Side-chain variants of a minibinder against adenosylcobinamide kinase

A tyrosine in a surface loop marked the binding site on adenosylcobinamide kinase from Eubacteriales, the target of this 93-residue minibinder. All structures and binding changes described here were predicted computationally, not observed.

Target sequence: MSKTILITGGAASGKSRWAVSYFAACDYVLYLRTSDAVDADTMHRIEYGNKQNYVEWDIKTNVTSAPASYFTDHKFVIFDSLAAYTSNTIKEMCPDASAMTDELKKEIEKKIIGDVTEMYDTIMVKDGSMIIITLETGFSVTPADPAQAAFREILGAVNQRIANMSNEVYLSASGIQFNIK

Starting binder sequence: GLTAEEMIEILAESKVHREELLRVARKYGGDVALALQKLFEFADSIEDEEEFDEAMRIVRRAAHKYADNDGNKLNRFMYENVGLVDKEAVKNN

Co-folded model of the target and the binder:
Amino acid sequence: MSKTILITGGAASGKSRWAVSYFAACDYVLYLRTSDAVDADTMHRIEYGNKQNYVEWDIKTNVTSAPASYFTDHKFVIFDSLAAYTSNTIKEMCPDASAMTDELKKEIEKKIIGDVTEMYDTIMVKDGSMIIITLETGFSVTPADPAQAAFREILGAVNQRIANMSNEVYLSASGIQFNIK
Amino acid sequence: GLTAEEMIEILAESKVHREELLRVARKYGGDVALALQKLFEFADSIEDEEEFDEAMRIVRRAAHKYADNDGNKLNRFMYENVGLVDKEAVKNN
């Protein structure tokens, strides 16, 4: 039976460690990094775990568009992270931050939600499991910088929709993970 | 879940040690979880690195089916019955 999981939380709250640990026993996990490099701590955890558990993961970096196109015969996927993916999508669709409009924000949200929907649909067809890692946006005041405010608004809306679409949702706080759905 | 018949079908695809894997599976096939444990014990005993990797891969494919591709269930099985996967992976899930 397929399983779709969202984990949210603050920076350095243990989200990546949890996701890597969840699939520790799984072979051929597709780890999709939405920035140009995997941070050293996460890379070390993957490499160490792979060696200890006799598995070999498929690591892809700089995943800034068409994320479902990276799926071939994978049944287990980590998408790390929705925050960097959203930042990259905003840069692509609105390179001049002063040109942001409410209508463009909704177009960006729809694009990202569509990309995640495609990934979730693919994993459901394969009867696999997938974790999306995101940044929690709901605990502070709106930033004064308009570009940062737009990012927070878009990611917050995306997070709400993806949480609704996910089978399970976890909150990571201070290295502890809570099942909140 | 995994039936004994499904386990046999998966193991029959092995390119290495196929007859031994099938023999172990049939010997313990009345208890699929025990059969998987014994299959991992056999695979762990293989000294040739390439044959070890292939045997582990095929036995792990059966274990994935047994666990319904659930990371928590698979981590618990591997920790408790095979001696792989850190205890922290079981606790964190």

In the starting model, that tyrosine, Y54, lay against binder residues F52 and L84, while binder R60 and N75 formed hydrogen bonds to the target backbone. Each variant was made from, and compared with, the working design, meaning the best design up to that point.

Binder mutations R60M and V85S were logged together, and predicted affinity worsened. R60 had hydrogen-bonded to the backbone of target A25 and N53, and V85 had rested on target A24 and A25. Methionine cannot donate such bonds and serine offers less nonpolar surface, but the variant could not be placed reliably, and neither mutation could be singled out.

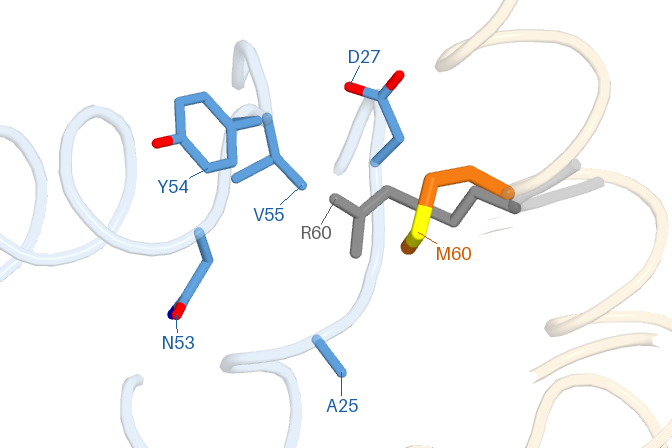
R60M overlaid on the earlier pose, with the old side chain gray, the new one orange, and target A25, D27, N53, Y54 and V55 blue. Throughout, dashed lines are the polar contacts of just the one model drawn; only those that persist from model to model count as bonds in the text.

The H64R variant was assessed next, and its predicted binding was weaker than that of the working design. H64 had sat against target C26 and F76. A long, charged side chain may fit this nonpolar patch poorly, although no dependable pose was available to show it.

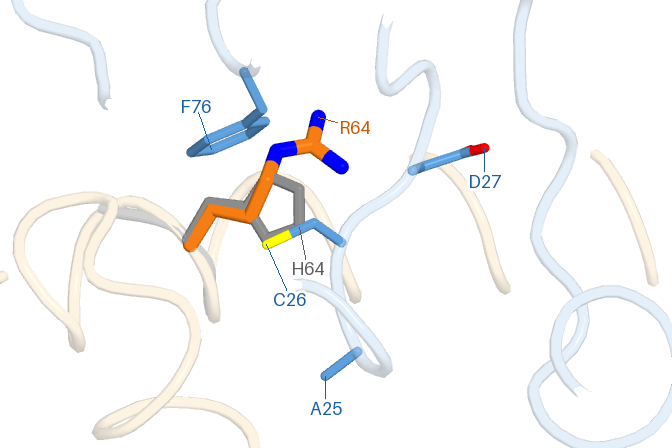
H64R overlaid on the earlier pose, near target A25, C26, D27 and F76.

N72M in the binder strengthened predicted binding and was carried forward. Asparagine had touched target Y22, whereas methionine also reached W18 on the same helix. Its flexible, nonpolar chain probably covered these aromatic rings better.

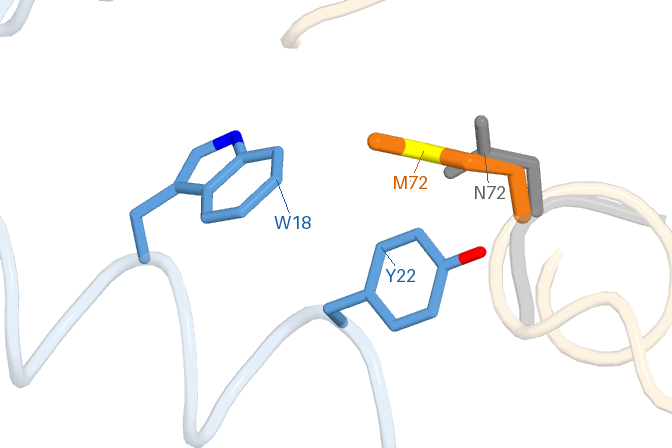
N72M beside target W18 and Y22.

With L84Y, computed affinity worsened greatly. The binder's loop leucine had leaned on target Y54. A rigid, hydroxyl-bearing ring may have been hard to accommodate there, but the variant's position on the target was uncertain.

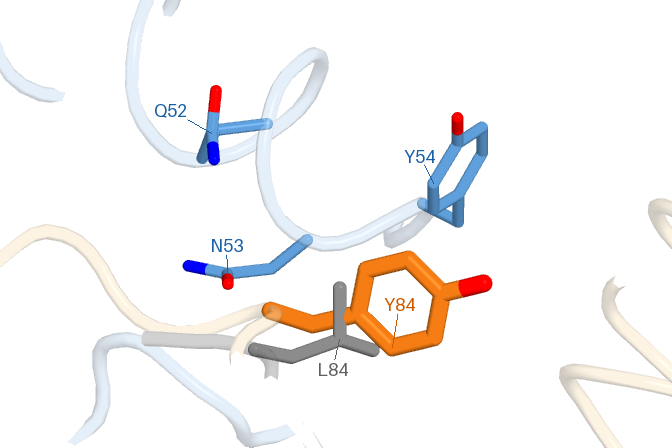
L84Y beside target Q52, N53 and Y54.

For the D44L variant, predicted binding was far stronger, and it became the working design. The aspartate in binder helix 3 had made no lasting contact, whereas leucine packed against target Y54. Binder R60 also gained a bond to the Y54 backbone, though some contacts elsewhere lapsed. Replacing a charge with hydrocarbon beside the ring likely explained the gain.

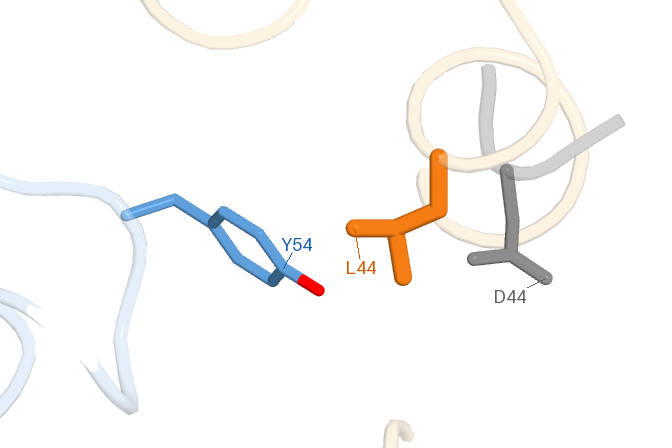
D44L beside target Y54.

R60V and A89P together greatly weakened predicted binding. Valine could not reproduce the arginine's bonds to the backbone of target A25, N53 and Y54. A89 had only grazed target S21 and A24, but proline may have distorted binder helix 6. With paired mutations and no trustworthy pose, both explanations remained tentative.

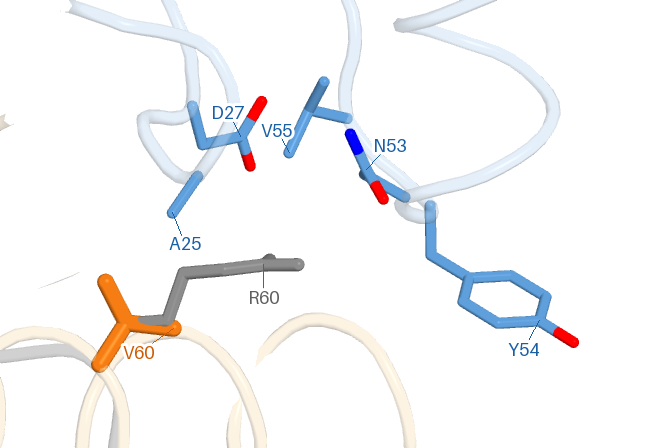
R60V overlaid on the earlier pose, near target A25, D27, N53, Y54 and V55.

L44M and V85L were logged as a pair, and modelled affinity fell sharply. Methionine only brushed target Y54, and binder R60 lost its bond to that residue's backbone. L85 kept the valine's contacts and added packing on target N53. The contacts suggested a looser hold on Y54, although neither mutation was tested alone.

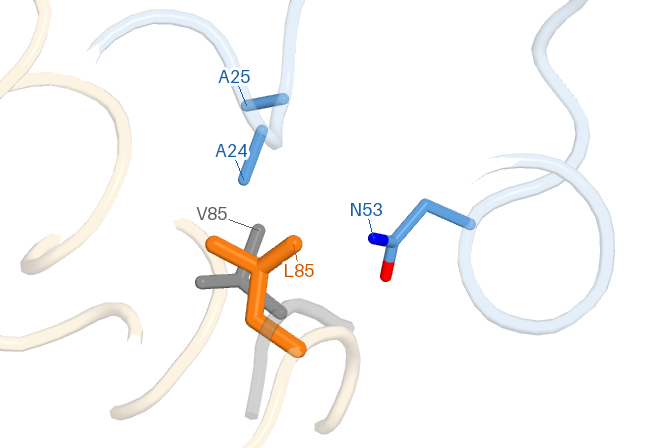
V85L beside target A24, A25 and N53.

When V85G was assessed, predicted binding was far weaker than that of the working design. Glycine kept the backbone hydrogen bond to target N53 but gave up the packing on A24 and A25, and binder M72 lost touch with target W18 and Y170. Despite new contacts from binder M78 and D86, the loop apparently needed a side chain here to seat it.

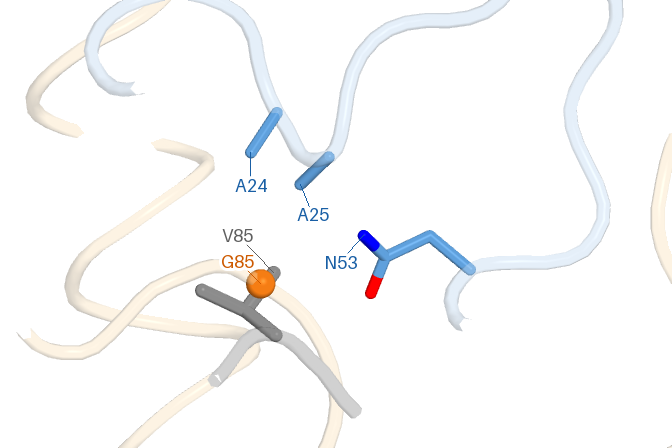
V85G beside target A24, A25 and N53.

N69Q in the binder greatly weakened computed binding. The asparagine had hydrogen-bonded to target S129 and to the backbone of M1 and D127. An extra methylene may have pushed the amide out of register with these partners, though the model gave no reliable arrangement to check.

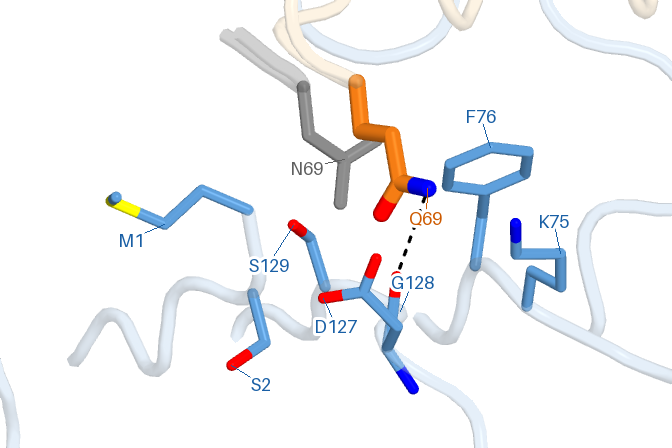
N69Q among target residues including M1, F76, D127 and S129.

With G71P and M72R together, predicted affinity improved, and both mutations were retained. Glycine had offered a backbone hydrogen bond to target Y22, whereas proline nestled among Y22, F23, C26, F76 and S129. R72 kept contact with target Y22, formed a salt bridge with E168 and hydrogen-bonded to Y170. It also approached the like charge of target K3, whose salt bridge with binder D70 disappeared. The new packing and polar bonds presumably outweighed these costs, but their shares could not be separated.

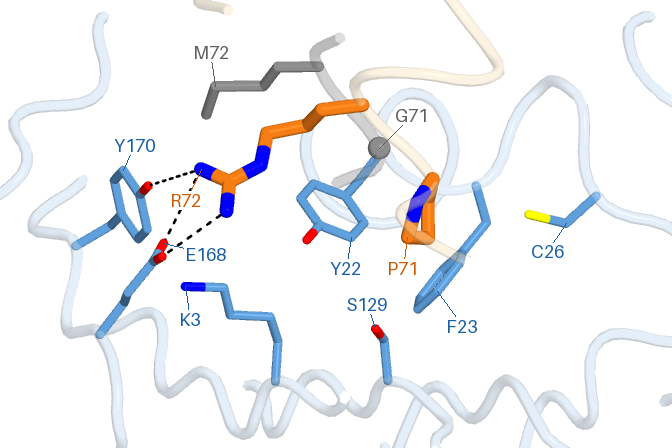
G71P and M72R among target K3, Y22, F23, C26, S129, E168 and Y170.

The N69P variant was predicted to bind more weakly than the working design. Proline touched target M1 but gave up the asparagine's contact with F76 and its bond to the D127 backbone. Binder D68 also lost its backbone pairing with M1. As with glutamine, the result suggested that this loop position suited a short hydrogen-bond donor.

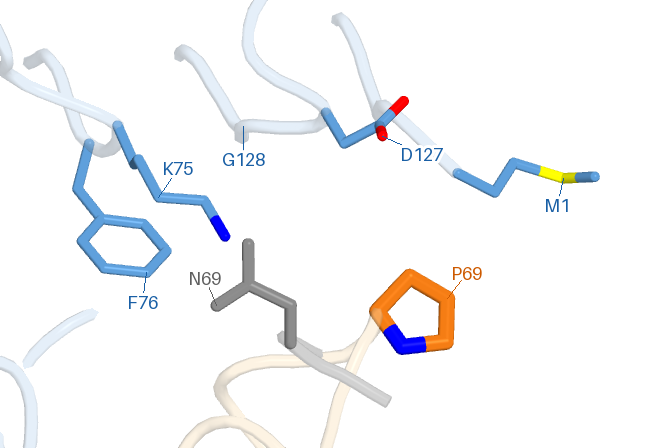
N69P near target M1, K75, F76, D127 and G128.

L44I and E88R in the binder together weakened predicted binding. Isoleucine made only glancing contact with target Y54, and arginine abolished the salt bridge between binder E88 and target R17 without finding a stable partner. Either loss could have been responsible.

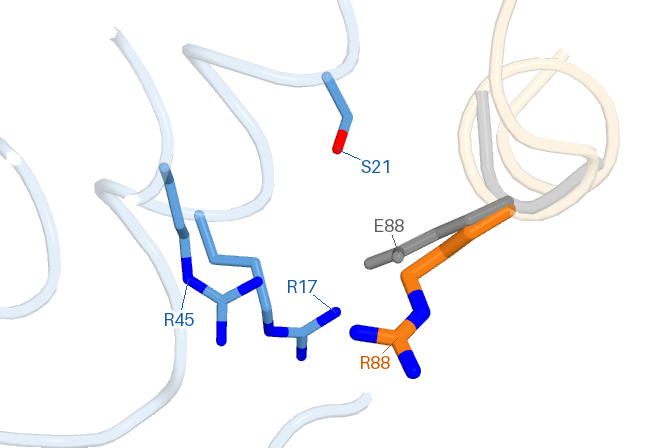
E88R near target R17, S21 and R45.

H64Y was logged, and predicted affinity was roughly maintained, so the working design kept histidine. Tyrosine still lay against target F76 but no longer met C26, and binder N69 slipped off F76. Given the earlier arginine result, a ring at this position may have mattered more than its identity.

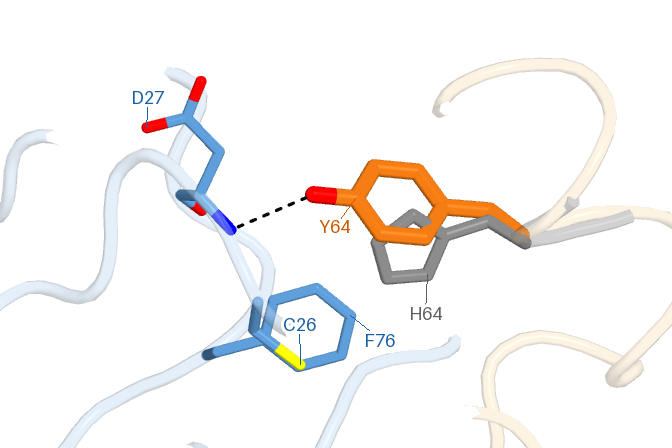
H64Y beside target C26, D27 and F76.

In the L84W variant, modelled binding was weaker than in the working design. Tryptophan still contacted target Y54, but the bonds from binder R60 to the Y54 backbone and from binder D68 to target M1 were lost. Like tyrosine at this position, it may have been too bulky.

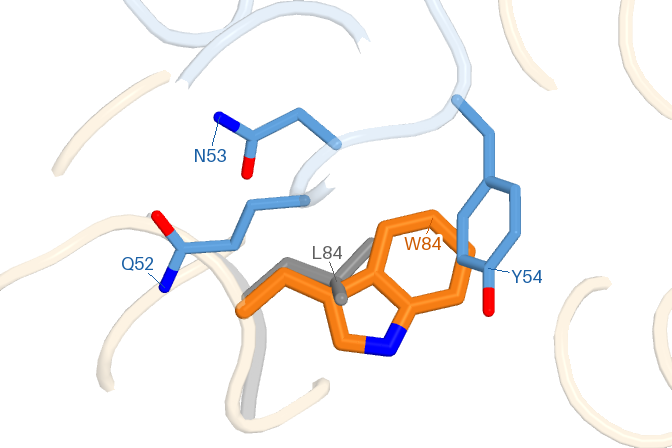
L84W beside target Q52, N53 and Y54.

F52Y and R72K together greatly weakened predicted binding. Y52 stayed against target Y54, while K72 kept contact with target Y22 but lost the links to E168 and Y170. Binder D68 and N69 also lost hydrogen bonds. Lysine may have lacked the reach of arginine's forked guanidinium group, although a cost from the new hydroxyl at position 52 could not be excluded.

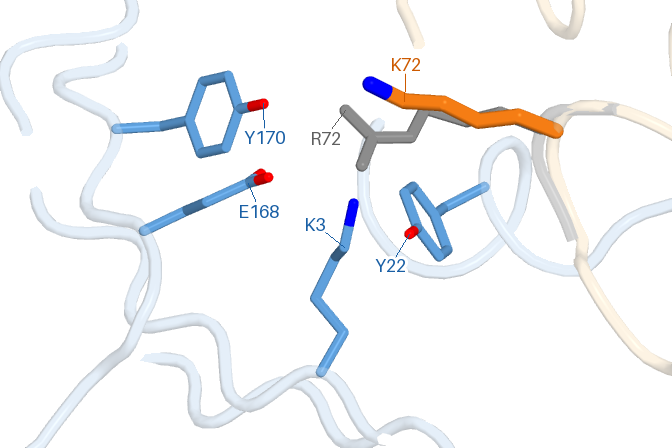
R72K near target K3, Y22, E168 and Y170.

The best design overall carried D44L, G71P and N72R, the last by way of methionine, and was predicted to bind far more strongly than the start.

Final binder sequence: GLTAEEMIEILAESKVHREELLRVARKYGGDVALALQKLFEFALSIEDEEEFDEAMRIVRRAAHKYADNDPRKLNRFMYENVGLVDKEAVKNN

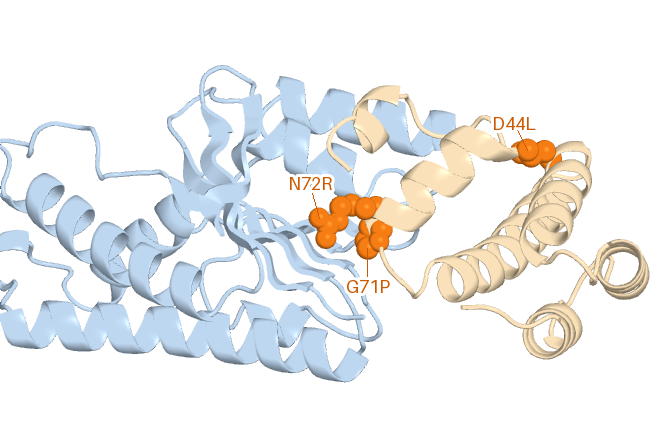
The final complex, with the target pale blue, the binder pale orange and the side chains that differ from the start as orange spheres.

Overall, the predictions favored a binder that surrounded target Y54 with nonpolar side chains, here L44, F52, M56 and L84, with leucine preferred at both 44 and 84. They favored valine at binder position 85 over target A24 and A25, a ring at 64 against target F76, and the donors R60 and N69 facing the target backbone. Binder P71 and R72 were favored as a pair, with proline in the aromatic patch and arginine reaching target E168 and Y170, and the best design kept E88 opposite target R17. Among single mutations, the predictions argued against aspartate at 44, arginine at 64, glutamine or proline at 69, large aromatics at 84 and glycine at 85. Variants that replaced R60, R72 or E88 also fared worse, though each carried a second mutation.